Shaping a minibinder against an mRNA interferase

The target is an mRNA interferase, a type of bacterial toxin that cuts messenger RNA. The site in question combines greasy helical surfaces with a short strand and several loops, with charged residues around the rim.

The target sequence, which may be one domain of the protein, is: MVKIAGRVPERGDIIQVQLNPRTGSEQAGYRPAVVISPAAYNQISKLVLICPITNRQKGWPFEVELPTSMKTSGVVLVDQIRTIDCDARKADFVEKAPLEWVDEVLARLEPLVK

The starting binder is a mostly helical chain of 65 residues: SIERRFTLVMVRVMLYAEKDEKKLAELLEKMAPVFEEMVKNGEPEVTEEQLERLIEIADEFLENQ

This is the structural model for those sequences.
């Protein structure tokens, strides 16, 4: 059972999670990310789809700014979306993002999968 | 990579099924046997064969929509 702070991750959760380096250009380390996948998927699969968040924005079209009302700052790197196993990693819950904004993040991914 | 392909097909599923919880549940029911294999031996990582099976299930789901 995948859990962060005793709860199954939910769509829109902002988490702090340990990311393994895969390539030299991908975000690594203990850093913020947004959960894209719904709880039903996360609970059954034991996996979570996440996009990392960075303050080192470059103005790329795959960067989505977080709402200004959030504690977490920076941009979501939608092209770095990953499937992770949160049980195998250090992870902590930070806050919840508005689901309407999460829909926008997911929509920004559409050109990458079409 | 196979991991990347799986991630992207699941993005397509999320884009398609986000407004229809019943369809997502149907897909997850079909994937459940593979997920259960992943947990059975306490292994931390999914095999390439398992990912290929999940991708096939997701592709069929998307084709039937």
């Amino acid at each position: 059972m995948v859990k962060i702070a005793g709860r199954v991750p939910e769509r829109g959760d902002i988490i702090q999670v340990q990311l393994n380096p895969r390539t030299g250009s991908e975000q690594a380390g203990y850093r913020p990310a947004v959960v894209i996948s719904p709880a039903a998927y996360n609970q059954i699969s034991k996996l979570v789809l996440i996009c990392p968040i960075t303050n080192r924005q470059k103005g790329w079209p795959f960067e989505v700014e977080l709402p200004t009302s959030m504690k977490t700052s920076g941009v979501v790197l939608v092209d770095q979306i990953r499937t992770i196993d949160c049980d195998a990693r250090k992870a902590d819950f930070v806050e919840k993002a508005p689901l309407e904004w999460v829909d926008e993040v997911l929509a920004r991914l559409e050109p990458l999968v079409k | 990579s196979i991991e990347r392909r799986f991630t992207l097909v699941m993005v397509r599923v999320m884009l398609y099924a986000e407004k229809d919880e019943k369809k997502l549940a149907e897909l997850l029911e079909k994937m459940a046997p593979v997920f259960e294999e992943m947990v059975k031996n306490g292994e931390p990582e999914v095999t390439e064969e398992q990912l290929e099976r999940l991708i096939e299930i997701a592709d069929e789901f998307l084709e039937n929509q």

All structures and binding outcomes here are computed, with no measured affinities behind them.

At the start, the binder's first helix supplies most of the interface. Its R4 hydrogen bonds to the backbone of target D79 and I81, and its T7 to target T83. Binder V11 nestles among target I81, L109 and V113, while binder M10 and M14 meet target Y41. From the second helix, L28 and F35 cover the area around target I44. Each candidate is built from the best design so far, the baseline, and compared with it. Changes always refer to the binder.

Does M14S+F35W make the binder bind better? No, it is predicted to bind worse. In the first helix, M14 reaches target S37, P38, Y41 and L106, whereas the short serine keeps only S37 and Y41. In the second helix, tryptophan at 35 trades target I44 for L47, and the whole binder shifts. Losing methionine's nonpolar coverage is a plausible cost, though the bulkier ring could also be responsible.

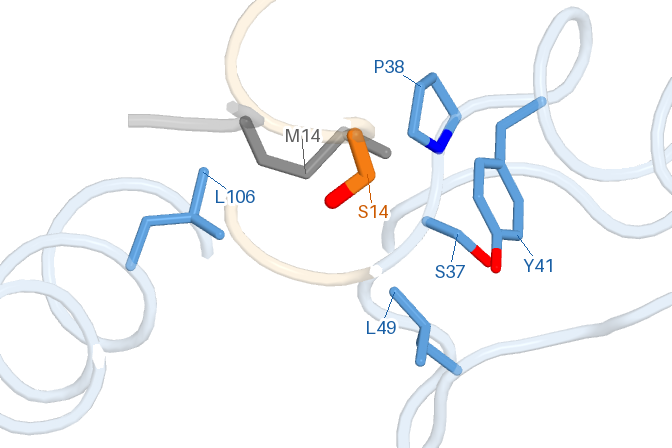
M14S is shown with the old side chain in gray, the new one in orange, and target S37, P38, Y41, L49 and L106 in blue. In every panel, a dashed line is a polar contact in that particular model; the discussion ignores those that don't recur across predictions.

Could P44I give the binder a tighter hold on the target? Yes, the predicted hold is tighter. The proline, in a binder strand, only grazes target D85, while isoleucine rests against target T83 and I84. The binder also settles differently: its F6 gains target T83, its V11 gains target L49 and its M14 gains target I36, although contact with target L106 recedes. A branched, greasy side chain suits a strand and probably fills space that proline leaves open. P44I joins the baseline.

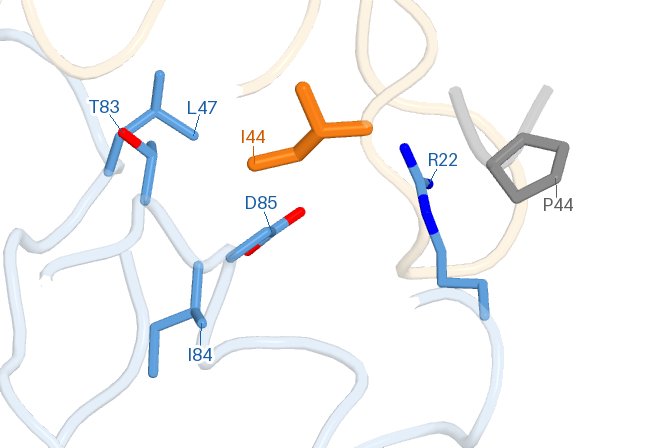
P44I is shown near target R22, L47, T83, I84 and D85, with the old binder laid onto the new pose.

E3Q+I44Q: keep or toss? Toss, because predicted binding worsens. E3, early in the first helix, forms a salt bridge with target R22, and binder I44 lies against target T83 and I84. Neither glutamine finds a lasting partner. A charge pair and a nonpolar contact disappear together, so their costs cannot be separated.

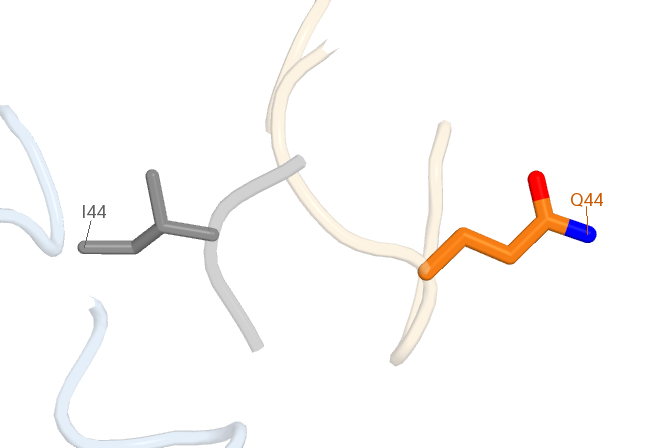
I44Q is shown with the old binder laid onto the new pose.

Does A25L+G42V improve binding? No, the modelled binding is weaker. Leucine at 25, in the second helix, leans on target I44, which alanine hardly reaches. Valine at 42, in a loop, makes a backbone hydrogen bond to target R89. Elsewhere, though, binder M14 loses target Y41 and binder F35 loses target L47. Those losses may outweigh the gains, or the loop may need glycine's flexibility.

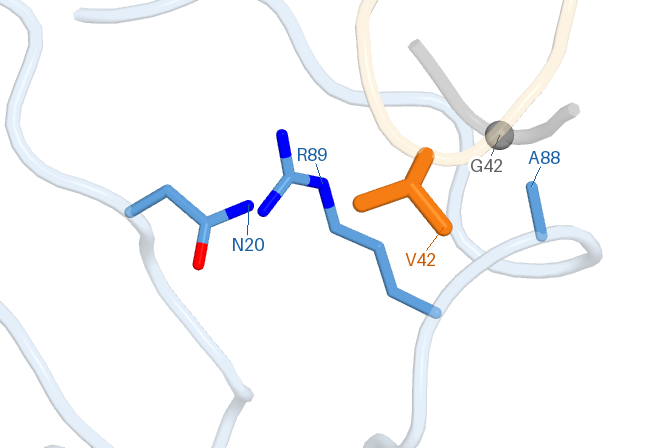
G42V is shown with target N20, A88 and R89.

Could T47S tighten the hold? No, the computed hold stays similar. Neither threonine nor serine at this loop position engages the target consistently, so trimming a methyl group probably matters little. New contacts from binder F6 to target L47 and binder E29 to target I44 bring no clear benefit. The baseline keeps T47.

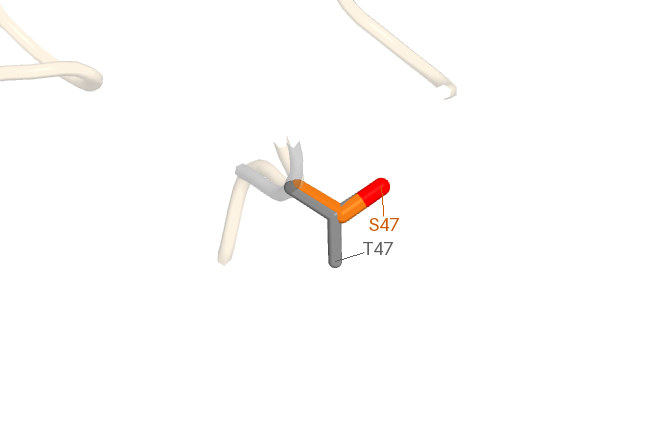
T47S is shown in close-up on the binder.

Is L28W+G42V one to keep or toss? Toss, as predicted binding falls sharply. In the second helix, L28 sits against target Y41 and I44. Tryptophan keeps target I44 but exchanges Y41 for S45, and binder L15 loses target E110. Valine at 42 now only brushes target N20, A88 and R89. The large ring may fit poorly where leucine lies comfortably, but G42V appears in both this and an earlier weaker candidate and may share the blame.

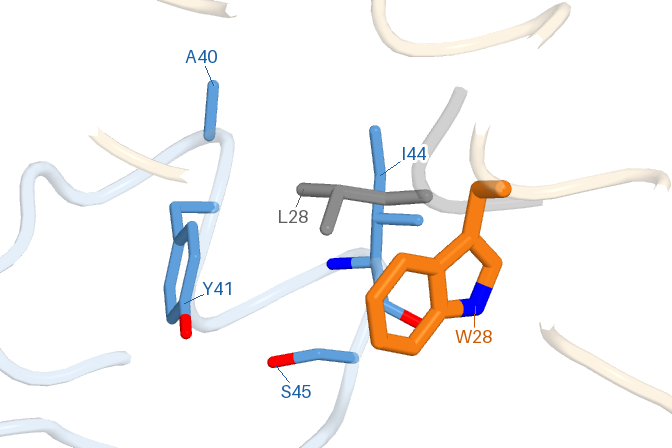
L28W is shown with target A40, Y41, I44 and S45.

Does L8I+A58I make the binder bind better? Yes, predicted binding goes up. Position 8, in the first helix, touches target V113 with either side chain. Position 58, in the third helix, has no stable contact with the target before or after. Binder F6 picks up target L47, but that also happens with T47S, to no advantage, so the contacts do not explain the gain. Both changes enter the baseline.

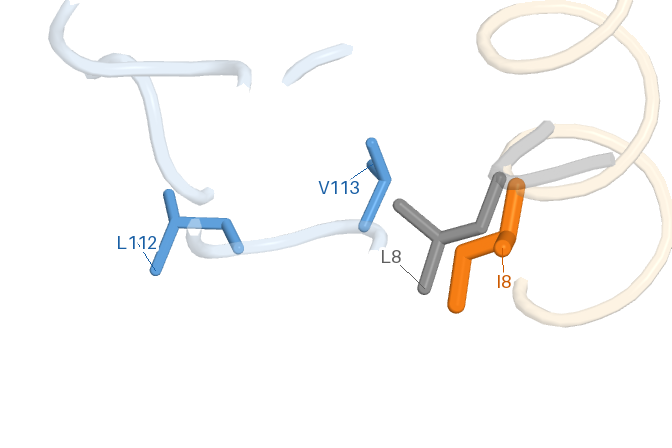
L8I is shown with target L112 and V113.

Could going back with I8L give a tighter hold? No, the predicted hold is about the same. Leucine meets target V113 just as isoleucine does. Since this candidate retains A58I, it points to that change as the source of the previous gain, perhaps through firmer packing within the binder itself. The baseline stays as it is, with I8.

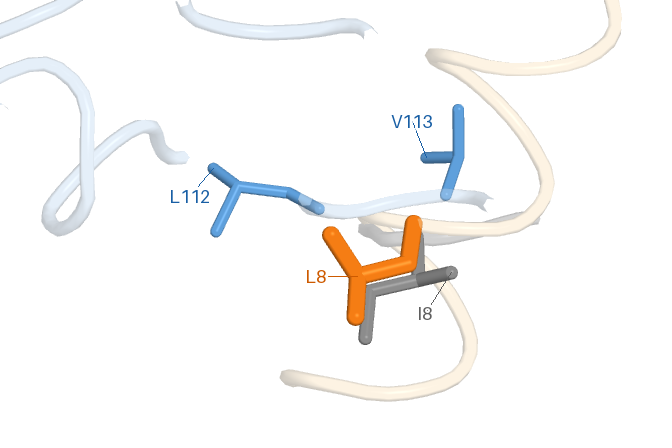
I8L is shown beside target L112 and V113.

E18S+F35W: keep or toss? Toss, since computed binding is much worse. E18, in the loop after the first helix, forms a salt bridge with target R11, and serine leaves that arginine without its partner. Tryptophan at 35 preserves phenylalanine's contacts with target S45 and L47 and adds a hydrogen bond to the S45 backbone. The lost charge pair is the visible suspect, though F35W has now featured in two weaker candidates.

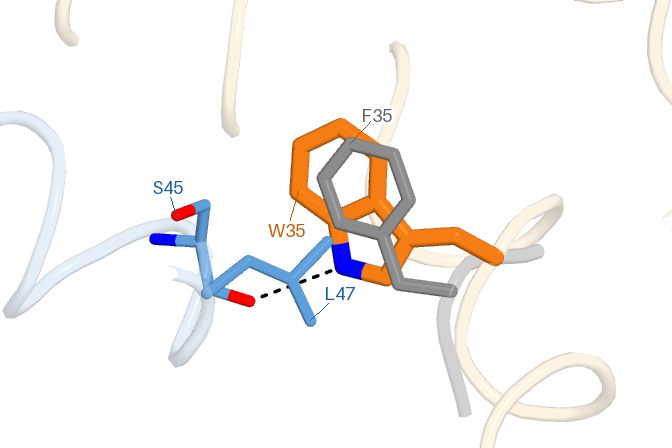
F35W is shown with target S45 and L47.

Does E18L on its own help binding? No, it is predicted to bind worse. Leucine cannot pair with target R11 and finds no other steady contact. Binder Y16 gains target E110 and V113, but binder V11 loses target L109, and binder M14 loses target I36 and S37. This single change supports the idea that the acidic side chain at 18 helps seat the first helix.

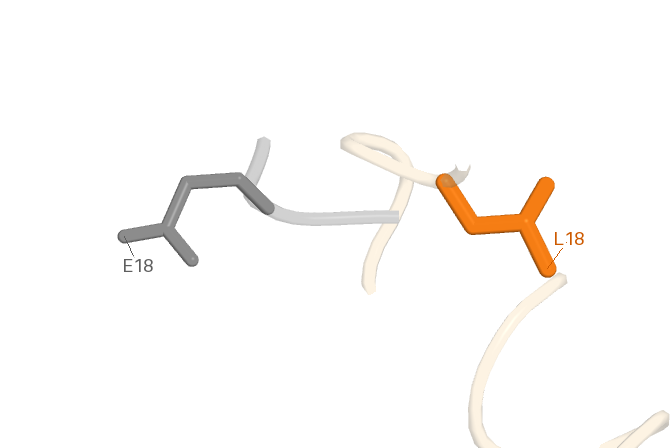
E18L is shown with the old binder superimposed on the new pose.

Could V39P strengthen the hold? No, the modelled hold stays similar. This loop valine touches target D85 in the baseline, and proline gives that up. A small greasy side chain against a charged one probably contributes little. V39 is retained.

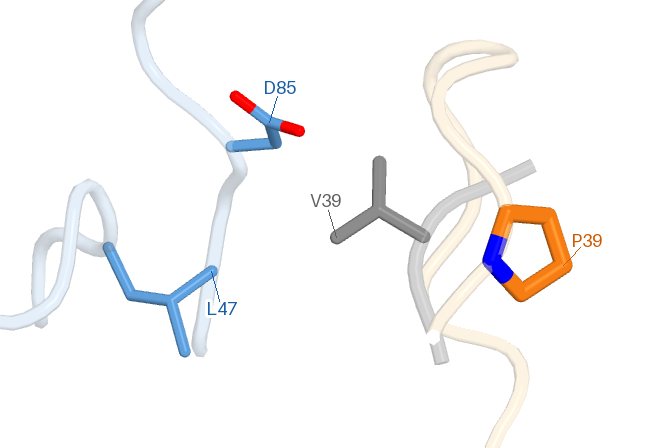
V39P is shown with target L47 and D85.

Should R4L+M10W be kept or tossed? Tossed, because predicted binding is far worse. Both positions lie in the first helix, where R4 hydrogen bonds to the backbone of target D79 and M10 rests on target Y41. The changed binder cannot be placed reliably, so its contacts are unknown. Leucine's side chain cannot donate that hydrogen bond, and tryptophan may crowd the interface, but either explanation is an inference.

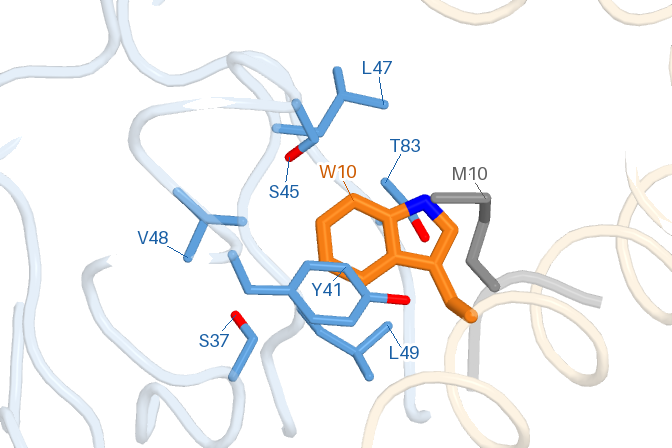
M10W is shown with target S37, Y41, S45, L47, V48, L49 and T83.

Does L28K make the binder bind better? No, predicted binding drops steeply. Lysine still reaches target Y41 and I44, but it brings a charge to a nonpolar patch, where shedding water is likely to be costly. Binder F35 also loses target S45, binder E3 no longer lies against target R22, and binder E43 loses its salt bridge with target R89. Together with the tryptophan candidate, this suggests that position 28 needs a greasy side chain of moderate size.

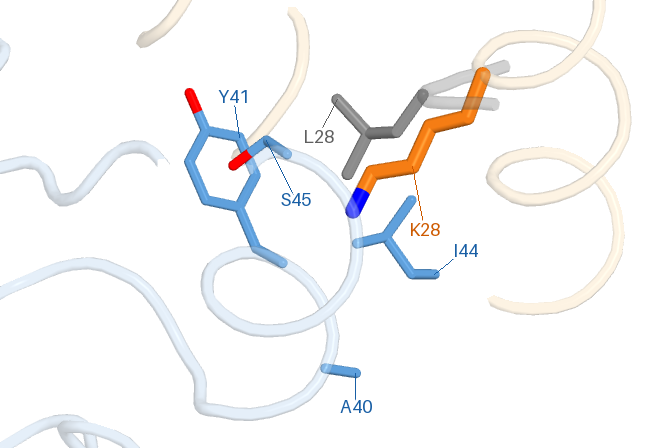
L28K is shown beside target A40, Y41, I44 and S45.

Could A17F+A25V give a tighter hold? Yes, the computed hold is tighter. Valine at 25 turns alanine's glancing approach to target I44 into a proper contact. Position 17, at the end of the first helix, has no steady target partner as either residue, so any benefit from phenylalanine may be internal. The gain comes despite binder M14 and L24 losing target Y41. Leucine at 25 also reaches target I44 in an earlier, weaker candidate, so either valine fits better or the accompanying changes make the difference. Both changes are carried forward.

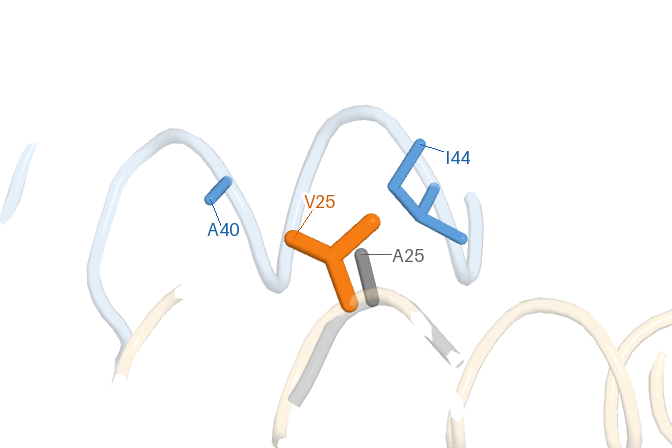
A25V is shown with target A40 and I44.

E3R+E18D: keep or toss? Toss, as modelled binding worsens. E3 now only skims target R22 and T83, and arginine just brushes the latter. Aspartate at 18 keeps the salt bridge with target R11. Despite some new contacts elsewhere, binder F6 loses target L47 and T83, and binder E21 loses target A40. The shorter acid may tug the helix out of place, or added positive charge near target R22 may be unwelcome.

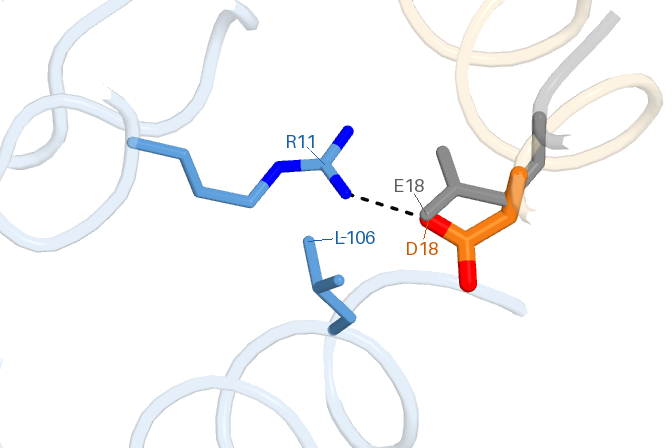
E18D is shown with target R11 and L106.

Does E3N+E43D improve binding? No, predicted binding stays about the same. Asparagine at 3 makes no lasting contact. In the loop before the binder's strand, E43 scarcely reaches target N20, whereas aspartate forms salt bridges with target R82 and R89. Exposed charge pairs compete with water and may add little, or the two changes may offset each other. Neither is adopted.

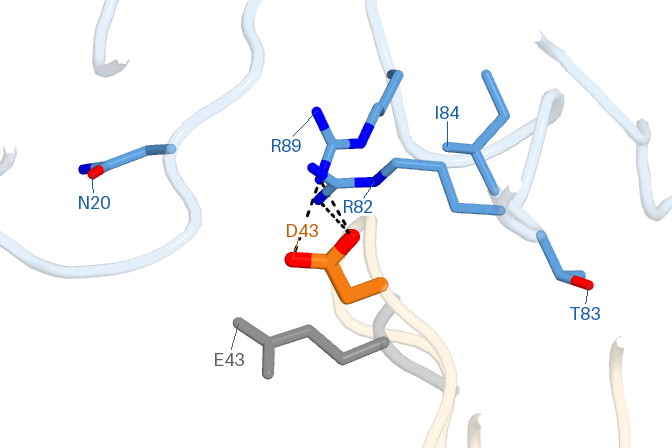
E43D is shown near target N20, R82, T83, I84 and R89, with the old binder laid onto the new pose.

Could F6Q+R12L tighten the hold? No, the predicted hold is far looser. In the first helix, F6 covers target L47 and T83, while R12 lies along target V113 and hydrogen bonds to its backbone. Neither replacement keeps a steady contact. The binder shifts, with its V11 losing target L49 and its E21 losing target A40. The pair probably removes supports from both halves of the helix, though their separate contributions are unknown.

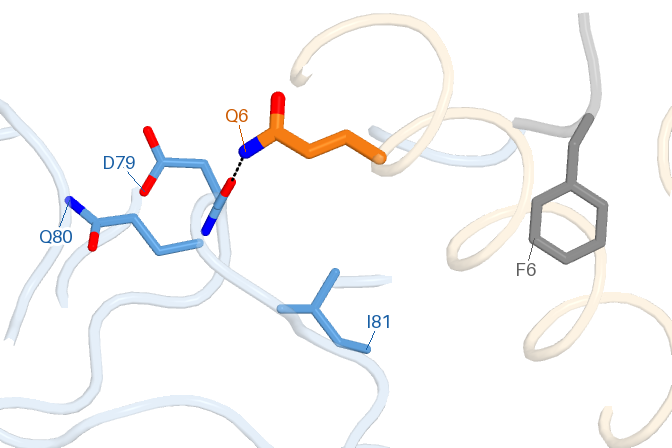
F6Q is shown near target D79, Q80 and I81, with the old binder superimposed on the new pose.

The best design is the baseline reached with A17F+A25V, which carries L8I+A17F+A25V+P44I+A58I in all. It is predicted to bind far better than the starting design, and its interface is modelled with confidence.

Its sequence is: SIERRFTIVMVRVMLYFEKDEKKLVELLEKMAPVFEEMVKNGEIEVTEEQLERLIEIIDEFLENQ

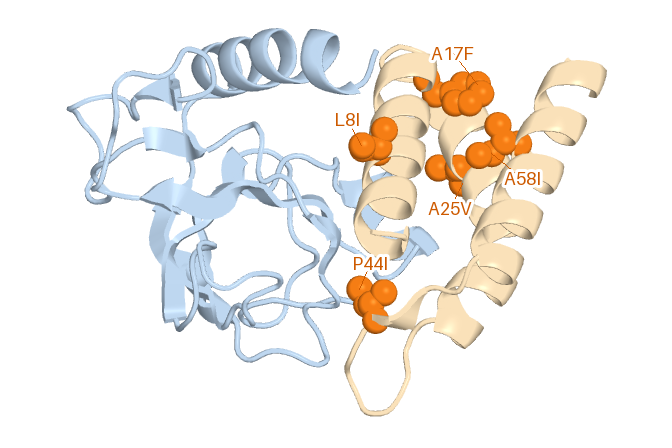
The final complex is shown with the target in pale blue, the binder in pale orange and the side chains that differ from the start as orange spheres.

The predictions favor a binder whose first helix presents a broad nonpolar face: F6 against target L47 and T83, M10 against target Y41, V11 among target L49, I81, L109 and V113, and M14 beside target I36, S37 and P38. Leucine and isoleucine serve equally at binder position 8. Polar links frame that face, with binder R4 and R12 bonding to the target backbone, binder T7 to target T83, and a glutamate at 18 pairing with target R11. Of these links, only the last is tested by a single change.

Beyond that helix, the predictions favor medium-sized greasy side chains: leucine at 28 against target Y41 and I44, and isoleucine at binder position 44 against target T83 and I84. The best design also has valine at 25 on target I44 and phenylalanine at 35 on target S45 and L47, while isoleucine at 58 appears to help indirectly. The clearest things to avoid are lysine at 28 and loss of the acid at 18. Tryptophan at 10, 28 or 35, valine at 42, and polar replacements at 6, 14 or 44 also go with weaker predicted binding, though each is seen only alongside another change.